# An antibody Fv against a helix-turn-helix regulator

The target was a helix-turn-helix transcriptional regulator from Actinomycetes, possibly a single domain of the full protein. The site was largely helical, spanning the amino terminus, the stretch around a central leucine, and parts of later helices.

Target sequence: MVRQALELIEDRPAHPWTIAELAAAVAVSARTLQDRFAHALGLPPMTYLRNVRLDRIHAELLDGDPAEITVGVAAARWGFLHPGRFAAAYQQRFGRPPSATLRASPFGN

Starting Fv: VH: QVQLVESGPALVKPTQTLTLTCSFSGFSLSDDDLRVSWIRQPPGKALEWLALIIEEDIKFYSSSLKTRLTISKDTSKSQVVLTMTNMDPVDTATYYCARGDGRNPLLRFAAYLWGRGTLVTVSS VL: QPVLTQPPSASGTPGQRVTISCSGSSSIIGSFTFSWYQQVPGTAPKLLIYGNSNRPSGVPDRFSGSKSATSASLAISGLQSEDEADYYCAARDGTNLNKRVFGGGTKLTVL

In silico complex, binder last:
């Protein structure tokens, strides 16, 4: 069941997953899904989803053309609705703001 | 007592596939308790994490070596197996298997129990 | 692909306190859970510290671990000759799940 939930998240990270929907998709209660993620992976399912989203945005920004994408459009595409919270979470994970990652892409100079 | 023992060939030729086995004694592989990693150490160099297999056959690999590694389990033999393709002399190392304590939520995610290691030399 | 940096060597005399640092790229330390391993040459590593600051049974309390926003540290108080070993920090990436990264190791010499 944990493996199936991971595959759903990795296959559709931009889908607006809730804990209830993800748990239903793998035929368990939300409590069971939380408990099994804590046991197997050491973190909650919705935290795993957020981290997958941050990794996908980071990969996109590393190779992105600043003339063709913006940080805000990329964040919204991957399901981040709050620009300030997104920027803070991104910086905590990657050590720089998302705009700095995009500017450093091969296209940014 | 709980023990892990690595086994496999001591000598491998370049381009060959290495197969290593981690055997357990003093406990059985239940799916919920499975958490076994492989770590290697070239002579005189640092430890390098390779792979992890956990419950539900969920697998994780070193990003740099992912295309060369396969980790699997054989619960009937209480074994975890690592294969590494296209061996090269730079892969000469002592290979360890290790696990956390599956019943202690604080130790589950550490490498608490280690095998003694097995040296694999890659040369023609 | 996080990199954990440790000083390559450290030294002290018996009875002293020695601290070994472990620093990573800026984002990794805040999200990661750290462990420390002792390796006497010719033997397998032994877990000293897990969960940033916890000691497994059988590890003396003179070994301690701590973590800040930018680094992890192992401290050895009351240094003894048998503490001469290699010491590795390791981090579990709480965001890229269960991948583990080892530091380059620190060779501790007891004078």
């Amino acid at each position: 069941m944990v493996r199936q939930a991971l595959e759903l998240i990795e296959d559709r990270p931009a889908h607006p997953w809730t804990i209830a929907e993800l748990a239903a998709a793998v035929a368990v209660s939300a409590r069971t899904l939380q408990d099994r993620f804590a046991h197997a992976l050491g973190l909650p399912p919705m935290t795993y989803l957020r981290n997958v989203r941050l990794d996908r945005i980071h990969a996109e920004l590393l190779d992105g053309d600043p003339a063709e994408i913006t940080v805000g459009v990329a964040a919204a595409r991957w399901g981040f609705l709050h620009p300030g919270r997104f920027a803070a979470a991104y910086q905590q994970r990657f050590g720089r703001p998302p705009s700095a990652t995009l500017r450093a892409s091969p296209f940014g100079n | 007592q709980v023990q892990l023992v690595e086994s496999g060939p001591a000598l491998v030729k370049p381009t060959q596939t290495l197969t290593l086995t981690c055997s357990f004694s003093g406990f059985s592989l239940s799916d919920d308790d499975l958490r076994v990693s492989w770590i290697r150490q070239p002579p005189g160099k640092a430890l390098e994490w390779l792979a992890l297999i956990i419950e539900e056959d969920i697998k994780f690999y070193s990003s740099s070596l992912k295309t060369r590694l396969t980790i699997s389990k054989d619960t009937s033999k209480s074994q975890v197996v690592l294969t590494m393709t296209n061996m090269d002399p730079v892969d000469t190392a002592t290979y360890y298997c290790a696990r956390g304590d599956g019943r202690n939520p604080l130790l589950r995610f550490a490498a608490y129990l280690w095998g003694r290691g097995t040296l694999v030399t890659v040369s023609s | 692909q996080p990199v954990l940096t440790q000083p390559p060597s450290a030294s002290g005399t018996p009875g002293q306190r020695v601290t070994i640092s472990c620093s990573g790229s800026s984002s990794i330390i805040g999200s990661f859970t750290f462990s420390w391993y002792q390796q006497v040459p010719g033997t397998a590593p032994k877990l000293l510290i897990y969960g940033n600051s916890n000691r497994p049974s059988g590890v003396p309390d003179r070994f301690s671990g701590s973590k800040s926003a930018t680094s992890a540290s192992l401290a050895i108080s009351g240094l003894q000759s048998e503490d001469e070993a290699d010491y590795y920090c390791a981090a579990r990436d709480g965001t890229n799940l269960n991948k583990r990264v080892f530091g380059g190791g620190t060779k501790l010499t007891v004078l």

No experiment was performed, so all structures and effects on binding were predictions. Numbering runs sequentially along each chain. Antibody residues are marked heavy or light, and their contact partners belong to the target. Each variant was compared with the baseline, the best design up to that point.

## The contacts around target L41 and R36

Heavy D57N, heavy G102S and light L97Y together came out far behind in the prediction. Light L97 had rested against target L41 and L43, while heavy D57 grazed R3 and heavy G102 had no stable partner. Tyrosine may have been too bulky, but no reliable complex was obtained to show it.

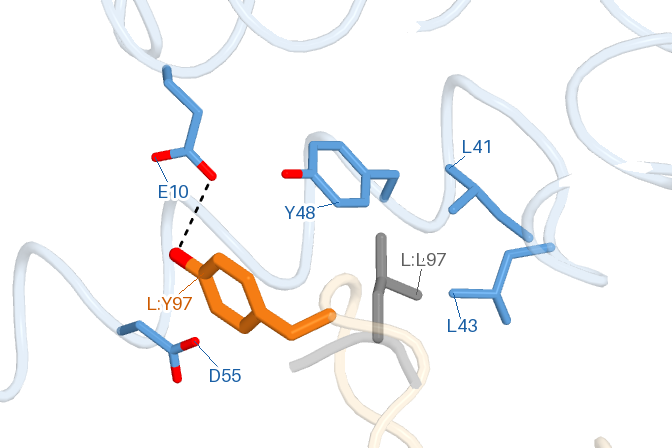
Light L97Y beside target L41, L43 and Y48, with the old side chain gray, the new one orange and target residues blue. Throughout, dashed lines are the polar contacts of just the one model drawn; the description keeps to bonds found in a majority of the models.

With heavy F60L and light S27N, computed binding went down sharply. Heavy F60 had lain against target L41, whereas light S27 only skirted the Q91–G95 region. The smaller leucine perhaps covered L41 less well, although the variant could not be placed with confidence.

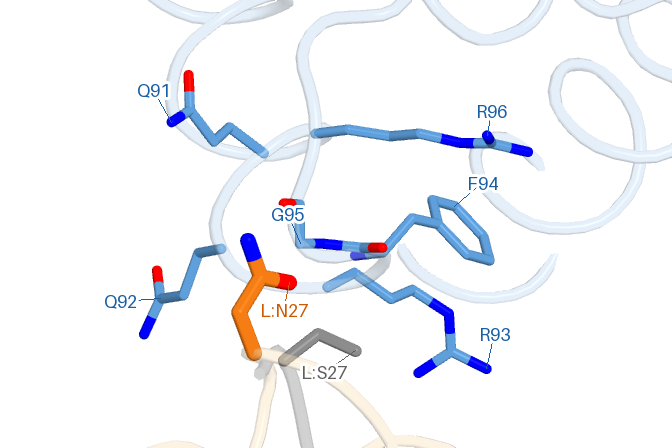
Light S27N near target Q91–R96, with the variant laid onto the earlier pose.

Heavy E56Y with light S27W was predicted to weaken binding greatly, leaving the pose uncertain. Heavy E56 had hydrogen-bonded to the backbone of target M1, V2 and R3 and formed a salt bridge with R36. Tyrosine lacked the charge for that bridge, though the large tryptophan may also have interfered.

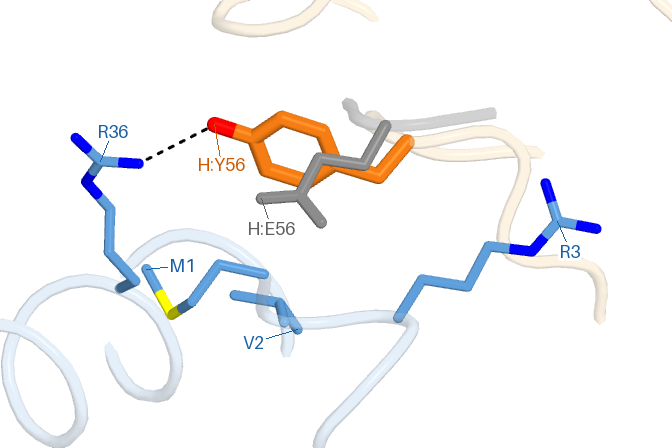
Heavy E56Y beside target M1, V2, R3 and R36.

Combining heavy D32Q, heavy R108F and light G94R also sent computed binding far down, with no dependable pose. Heavy D32 had paired with target R36, heavy R108 had hydrogen-bonded to H39, and light G94 had brushed L43. Lost polar contacts or crowding at the former glycine could have been responsible.

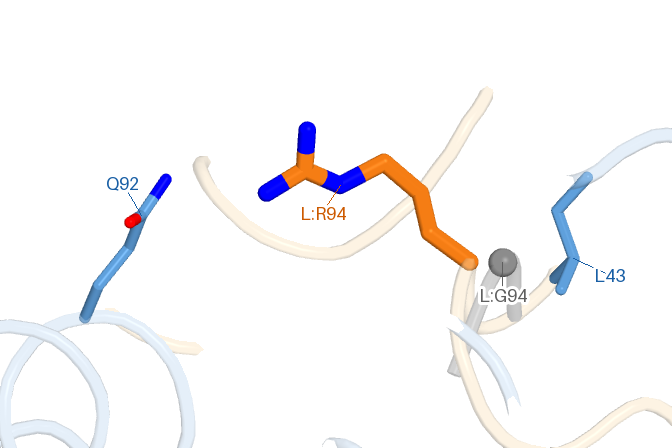
Light G94R near target L43 and Q92, with the variant laid onto the earlier pose.

The variant carrying heavy E55G, heavy G102L and light S27T finished well behind in the prediction. Heavy E55 had engaged target R36, H39 and A40 through a salt bridge, a hydrogen bond and packing, respectively. Glycine offered no side chain and may have loosened the loop, but the unresolved pose left the cause open.

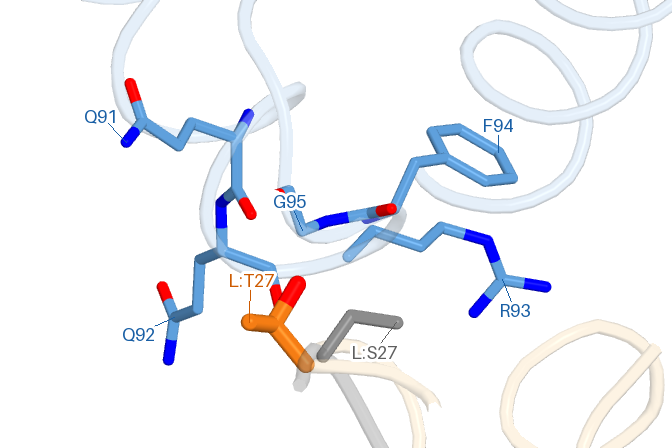
Light S27T near target Q91–G95, with the variant laid onto the earlier pose.

Heavy E55L, light N96I and light N98Y were predicted to weaken binding severely. The light asparagines had made only glancing contact, N96 with target D55 and R93, and N98 with A40 and L41. All three swaps added hydrophobic bulk, and without a trustworthy complex their effects could not be separated.

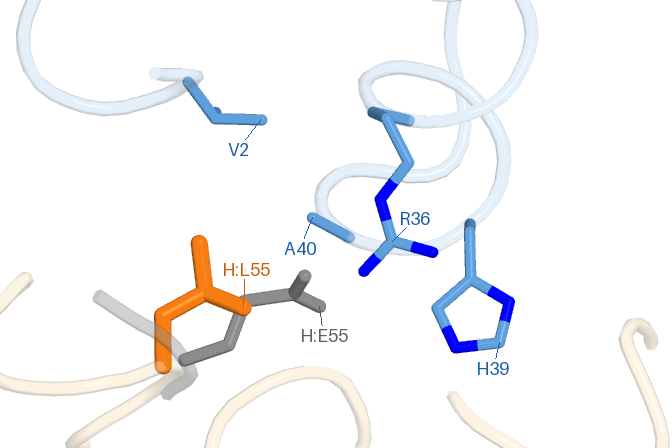
Heavy E55L beside target R36, H39 and A40.

## The light loops and neighboring heavy contacts

Light N96E and light N98T left computed binding about level, and the baseline stayed. The glutamate settled against target R93, while the threonine lost the faint contact with A40 and L41. A small gain may have offset a small loss.

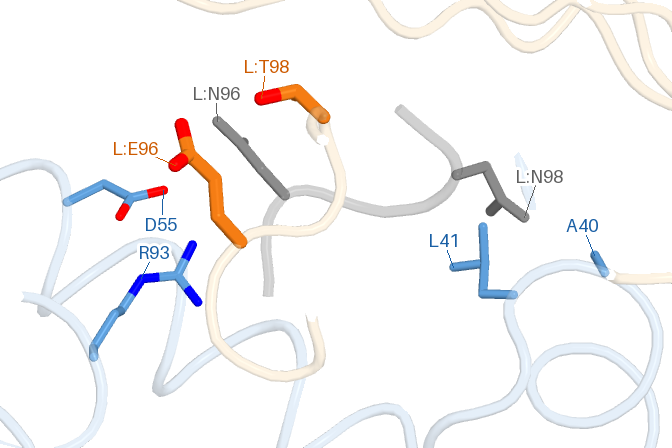
Light N96E and N98T with target A40, L41, D55 and R93.

Pairing heavy I54Q with light S27N drove computed binding steeply down and gave no credible pose. Heavy I54 had sat against target A40, a nonpolar contact probably ill suited to glutamine. However, every variant altering light S27 had also fallen far behind, so neither swap could be singled out.

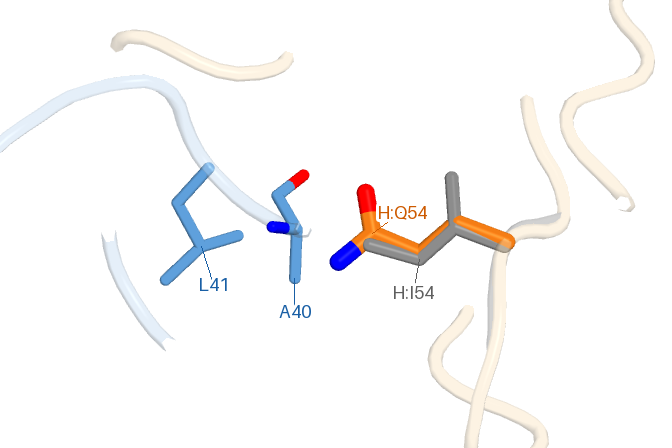
Heavy I54Q near target A40 and L41, with the variant laid onto the earlier pose.

Light I28S and light D93T came out ahead in the prediction and entered the baseline. Light I28 had lacked a steady partner, but serine met target R93 and hydrogen-bonded to its backbone. Light T93 gave up the aspartate's salt bridge to the same arginine. Elsewhere, light T95 gained a hydrogen bond to D55, and light N98 gained packing against L41 and a hydrogen bond to its backbone. A closer fit of the light loops apparently outweighed the lost charge pair.

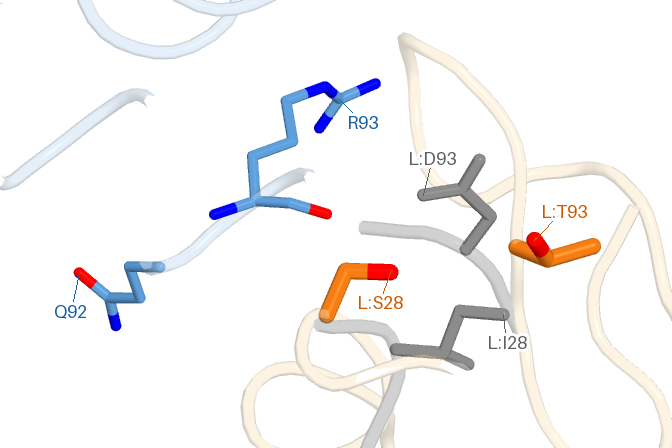
Light I28S and D93T beside target Q92 and R93.

Heavy F109I, light S26L and light R92L were predicted to weaken binding. Heavy I109 lost the ring's contact with target L41 and G42, and light L92 lost the arginine's hydrogen bond to the L41 backbone. Light L26 merely grazed F94. Light T95 also lost a bond to N51, and new contacts from light G94 and L97 seemingly did not compensate.

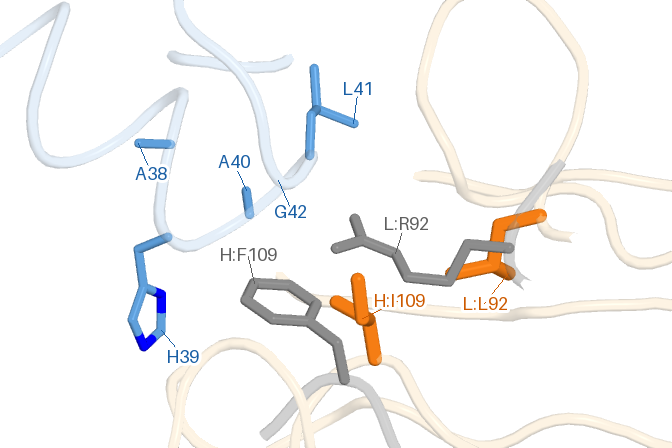
Heavy F109I and light R92L beside target A38–G42.

Computed binding went up with heavy K59T and light G30N, and both were carried forward. Heavy position 59 had no lasting target contact before or after. Light position 30, previously unengaged, now formed a backbone-to-backbone hydrogen bond with target R93. That suggested a better-placed loop, enough perhaps to offset a lost salt bridge between heavy D57 and R3.

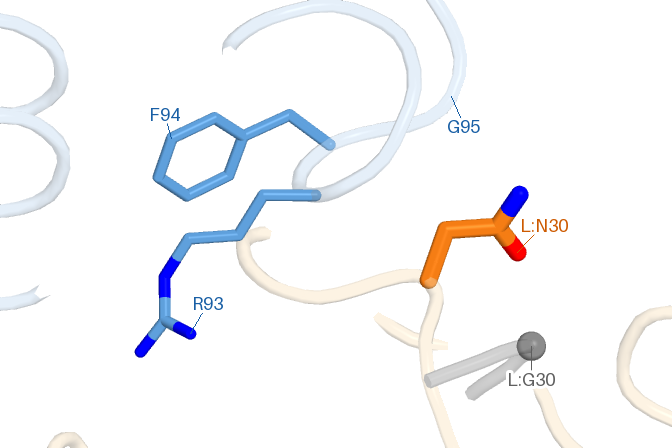
Light G30N near target R93, F94 and G95, with the old binder laid onto the new pose.

## The central patch and its flanks

Heavy R35K, heavy E56L and light S28H fell behind in the prediction. Heavy K35 lost the arginine's hydrogen bond to the target A40 backbone. Heavy L56 kept a hydrogen bond to R3 through its own backbone but lost M1, V2 and R36, while neighboring heavy E55 released R36 and H39. Light H28 lay more fully against R93 and F94, yet this and other gains apparently could not replace the polar network.

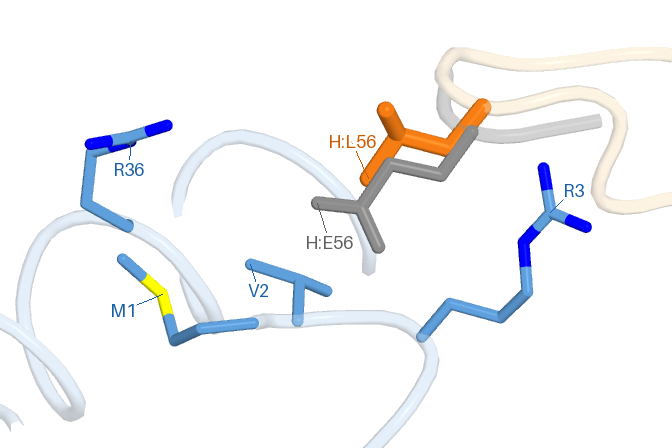
Heavy E56L beside target M1, V2, R3 and R36.

Heavy E55P, light N98H and light R100Q were predicted to strengthen binding and joined the baseline. Proline kept the contact with target A40 while surrendering the bonds to R36 and H39. Light H98 preserved the asparagine's interactions with L41, and light position 100 remained uninvolved. Heavy I54 shifted from A40 to L41, heavy I58 also reached L41, and heavy R35 gained a bond to the H39 backbone, although heavy E56 loosened its hold on M1 and R3. Unlike glycine or leucine, proline may have fixed the loop in a useful shape, but it was never tested alone.

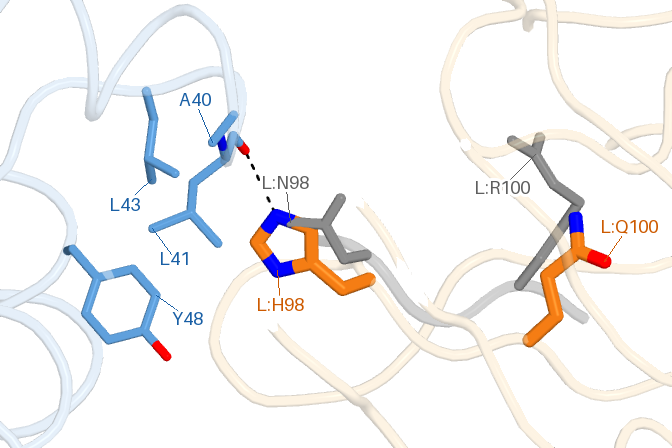
Light N98H and R100Q with target A40, L41, L43 and Y48.

Heavy I54K with heavy I58M lowered computed binding drastically, and no reliable pose emerged. Both isoleucines had covered target L41, with heavy I58 also touching V2 and R3. Placing a charge and a more flexible side chain there plausibly disrupted the hydrophobic cluster.

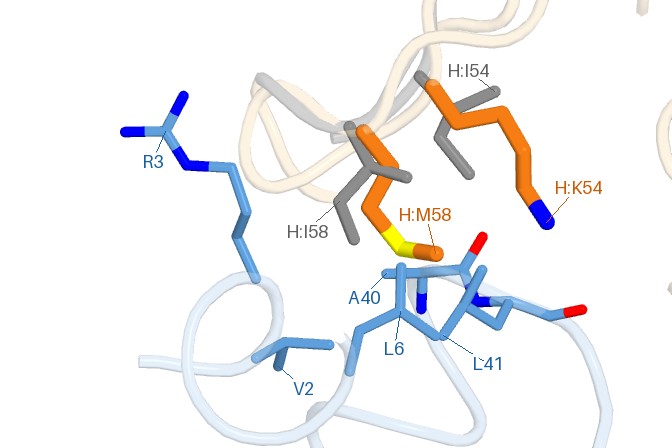
Heavy I58M and I54K near target V2, R3, A40 and L41, with the variant laid onto the earlier pose.

Heavy I54T and light T95P came out far behind in the prediction, with an uncertain pose. Threonine offered target L41 less nonpolar surface than isoleucine. Light T95 had nestled against N51, V52 and D55 and hydrogen-bonded to D55 and R93, and proline removed both its hydroxyl and its backbone NH. Either swap could have been costly.

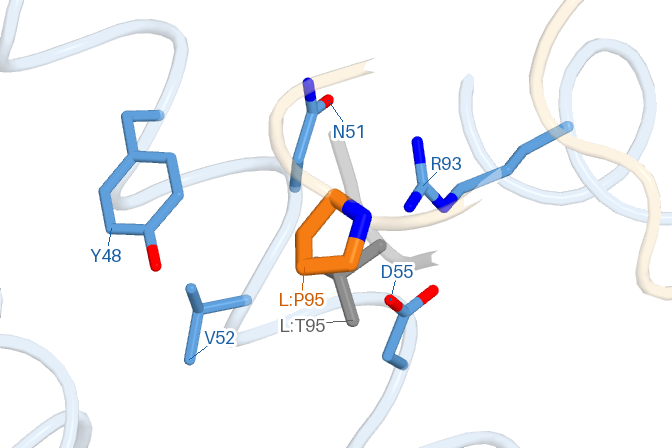
Light T95P beside target N51, V52, D55 and R93.

Light S28I, N30G and H98D, the first two restoring starting residues, were predicted to weaken binding greatly. Light I28 touched target R93 as well as F94, while light G30 lost a faint contact with Q92 and R93. Light D98 lost both packing and hydrogen bonding at L41. Heavy I54 and I58 also left L41, and heavy P55 left A40, suggesting that the central patch had loosened despite a new heavy I58 contact with L6.

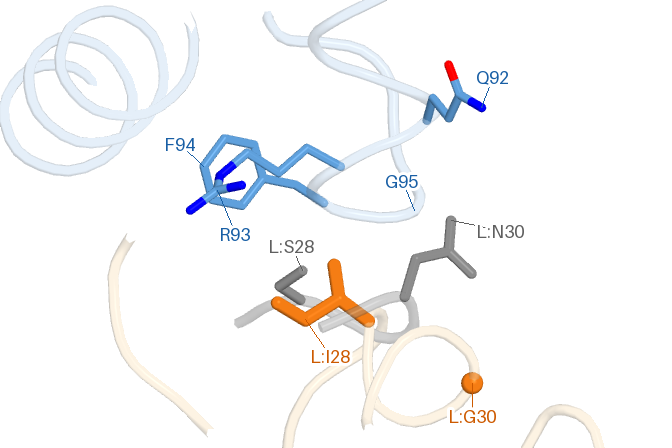
Light S28I and N30G near target Q92–G95.

## What the target asks of a binder

The best design carried heavy E55P and K59T with light I28S, G30N, D93T, N98H and R100Q. It came out far ahead of the start in the prediction, with a confidently modelled interface.

Final Fv: VH: QVQLVESGPALVKPTQTLTLTCSFSGFSLSDDDLRVSWIRQPPGKALEWLALIIPEDITFYSSSLKTRLTISKDTSKSQVVLTMTNMDPVDTATYYCARGDGRNPLLRFAAYLWGRGTLVTVSS VL: QPVLTQPPSASGTPGQRVTISCSGSSSSINSFTFSWYQQVPGTAPKLLIYGNSNRPSGVPDRFSGSKSATSASLAISGLQSEDEADYYCAARTGTNLHKQVFGGGTKLTVL

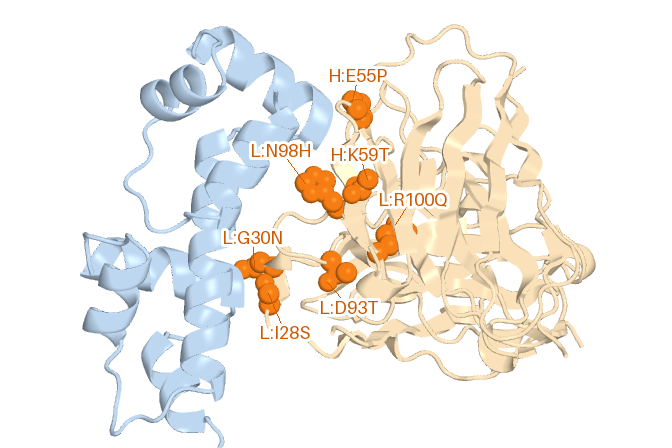
The final complex, with the target pale blue, the binder pale orange and side chains differing from the start as orange spheres.

Because swaps always came in groups, preferences at single positions remained inferences. The predictions favored surrounding target L41 with hydrophobic side chains: isoleucine at heavy 54 and 58, and phenylalanine at heavy 60 and 109. They also favored hydrogen bonds to the target H39–L41 backbone, from arginine at heavy 35 and histidine or asparagine at light 98, with proline at heavy 55 against A40.

On one flank, the predictions favored glutamate at heavy 56, facing target R36 and the amino terminus. On the other, they favored threonine at light 95 beside D55, and small polar residues at light 28 and 30 near R93 and F94. They argued against polar or charged residues at heavy 54, smaller side chains at heavy 60 and 109, aspartate at light 98 and proline at light 95. Salt bridges from heavy 55 and light 93 proved dispensable in the models, while close coverage of L41 accompanied the best computed binding.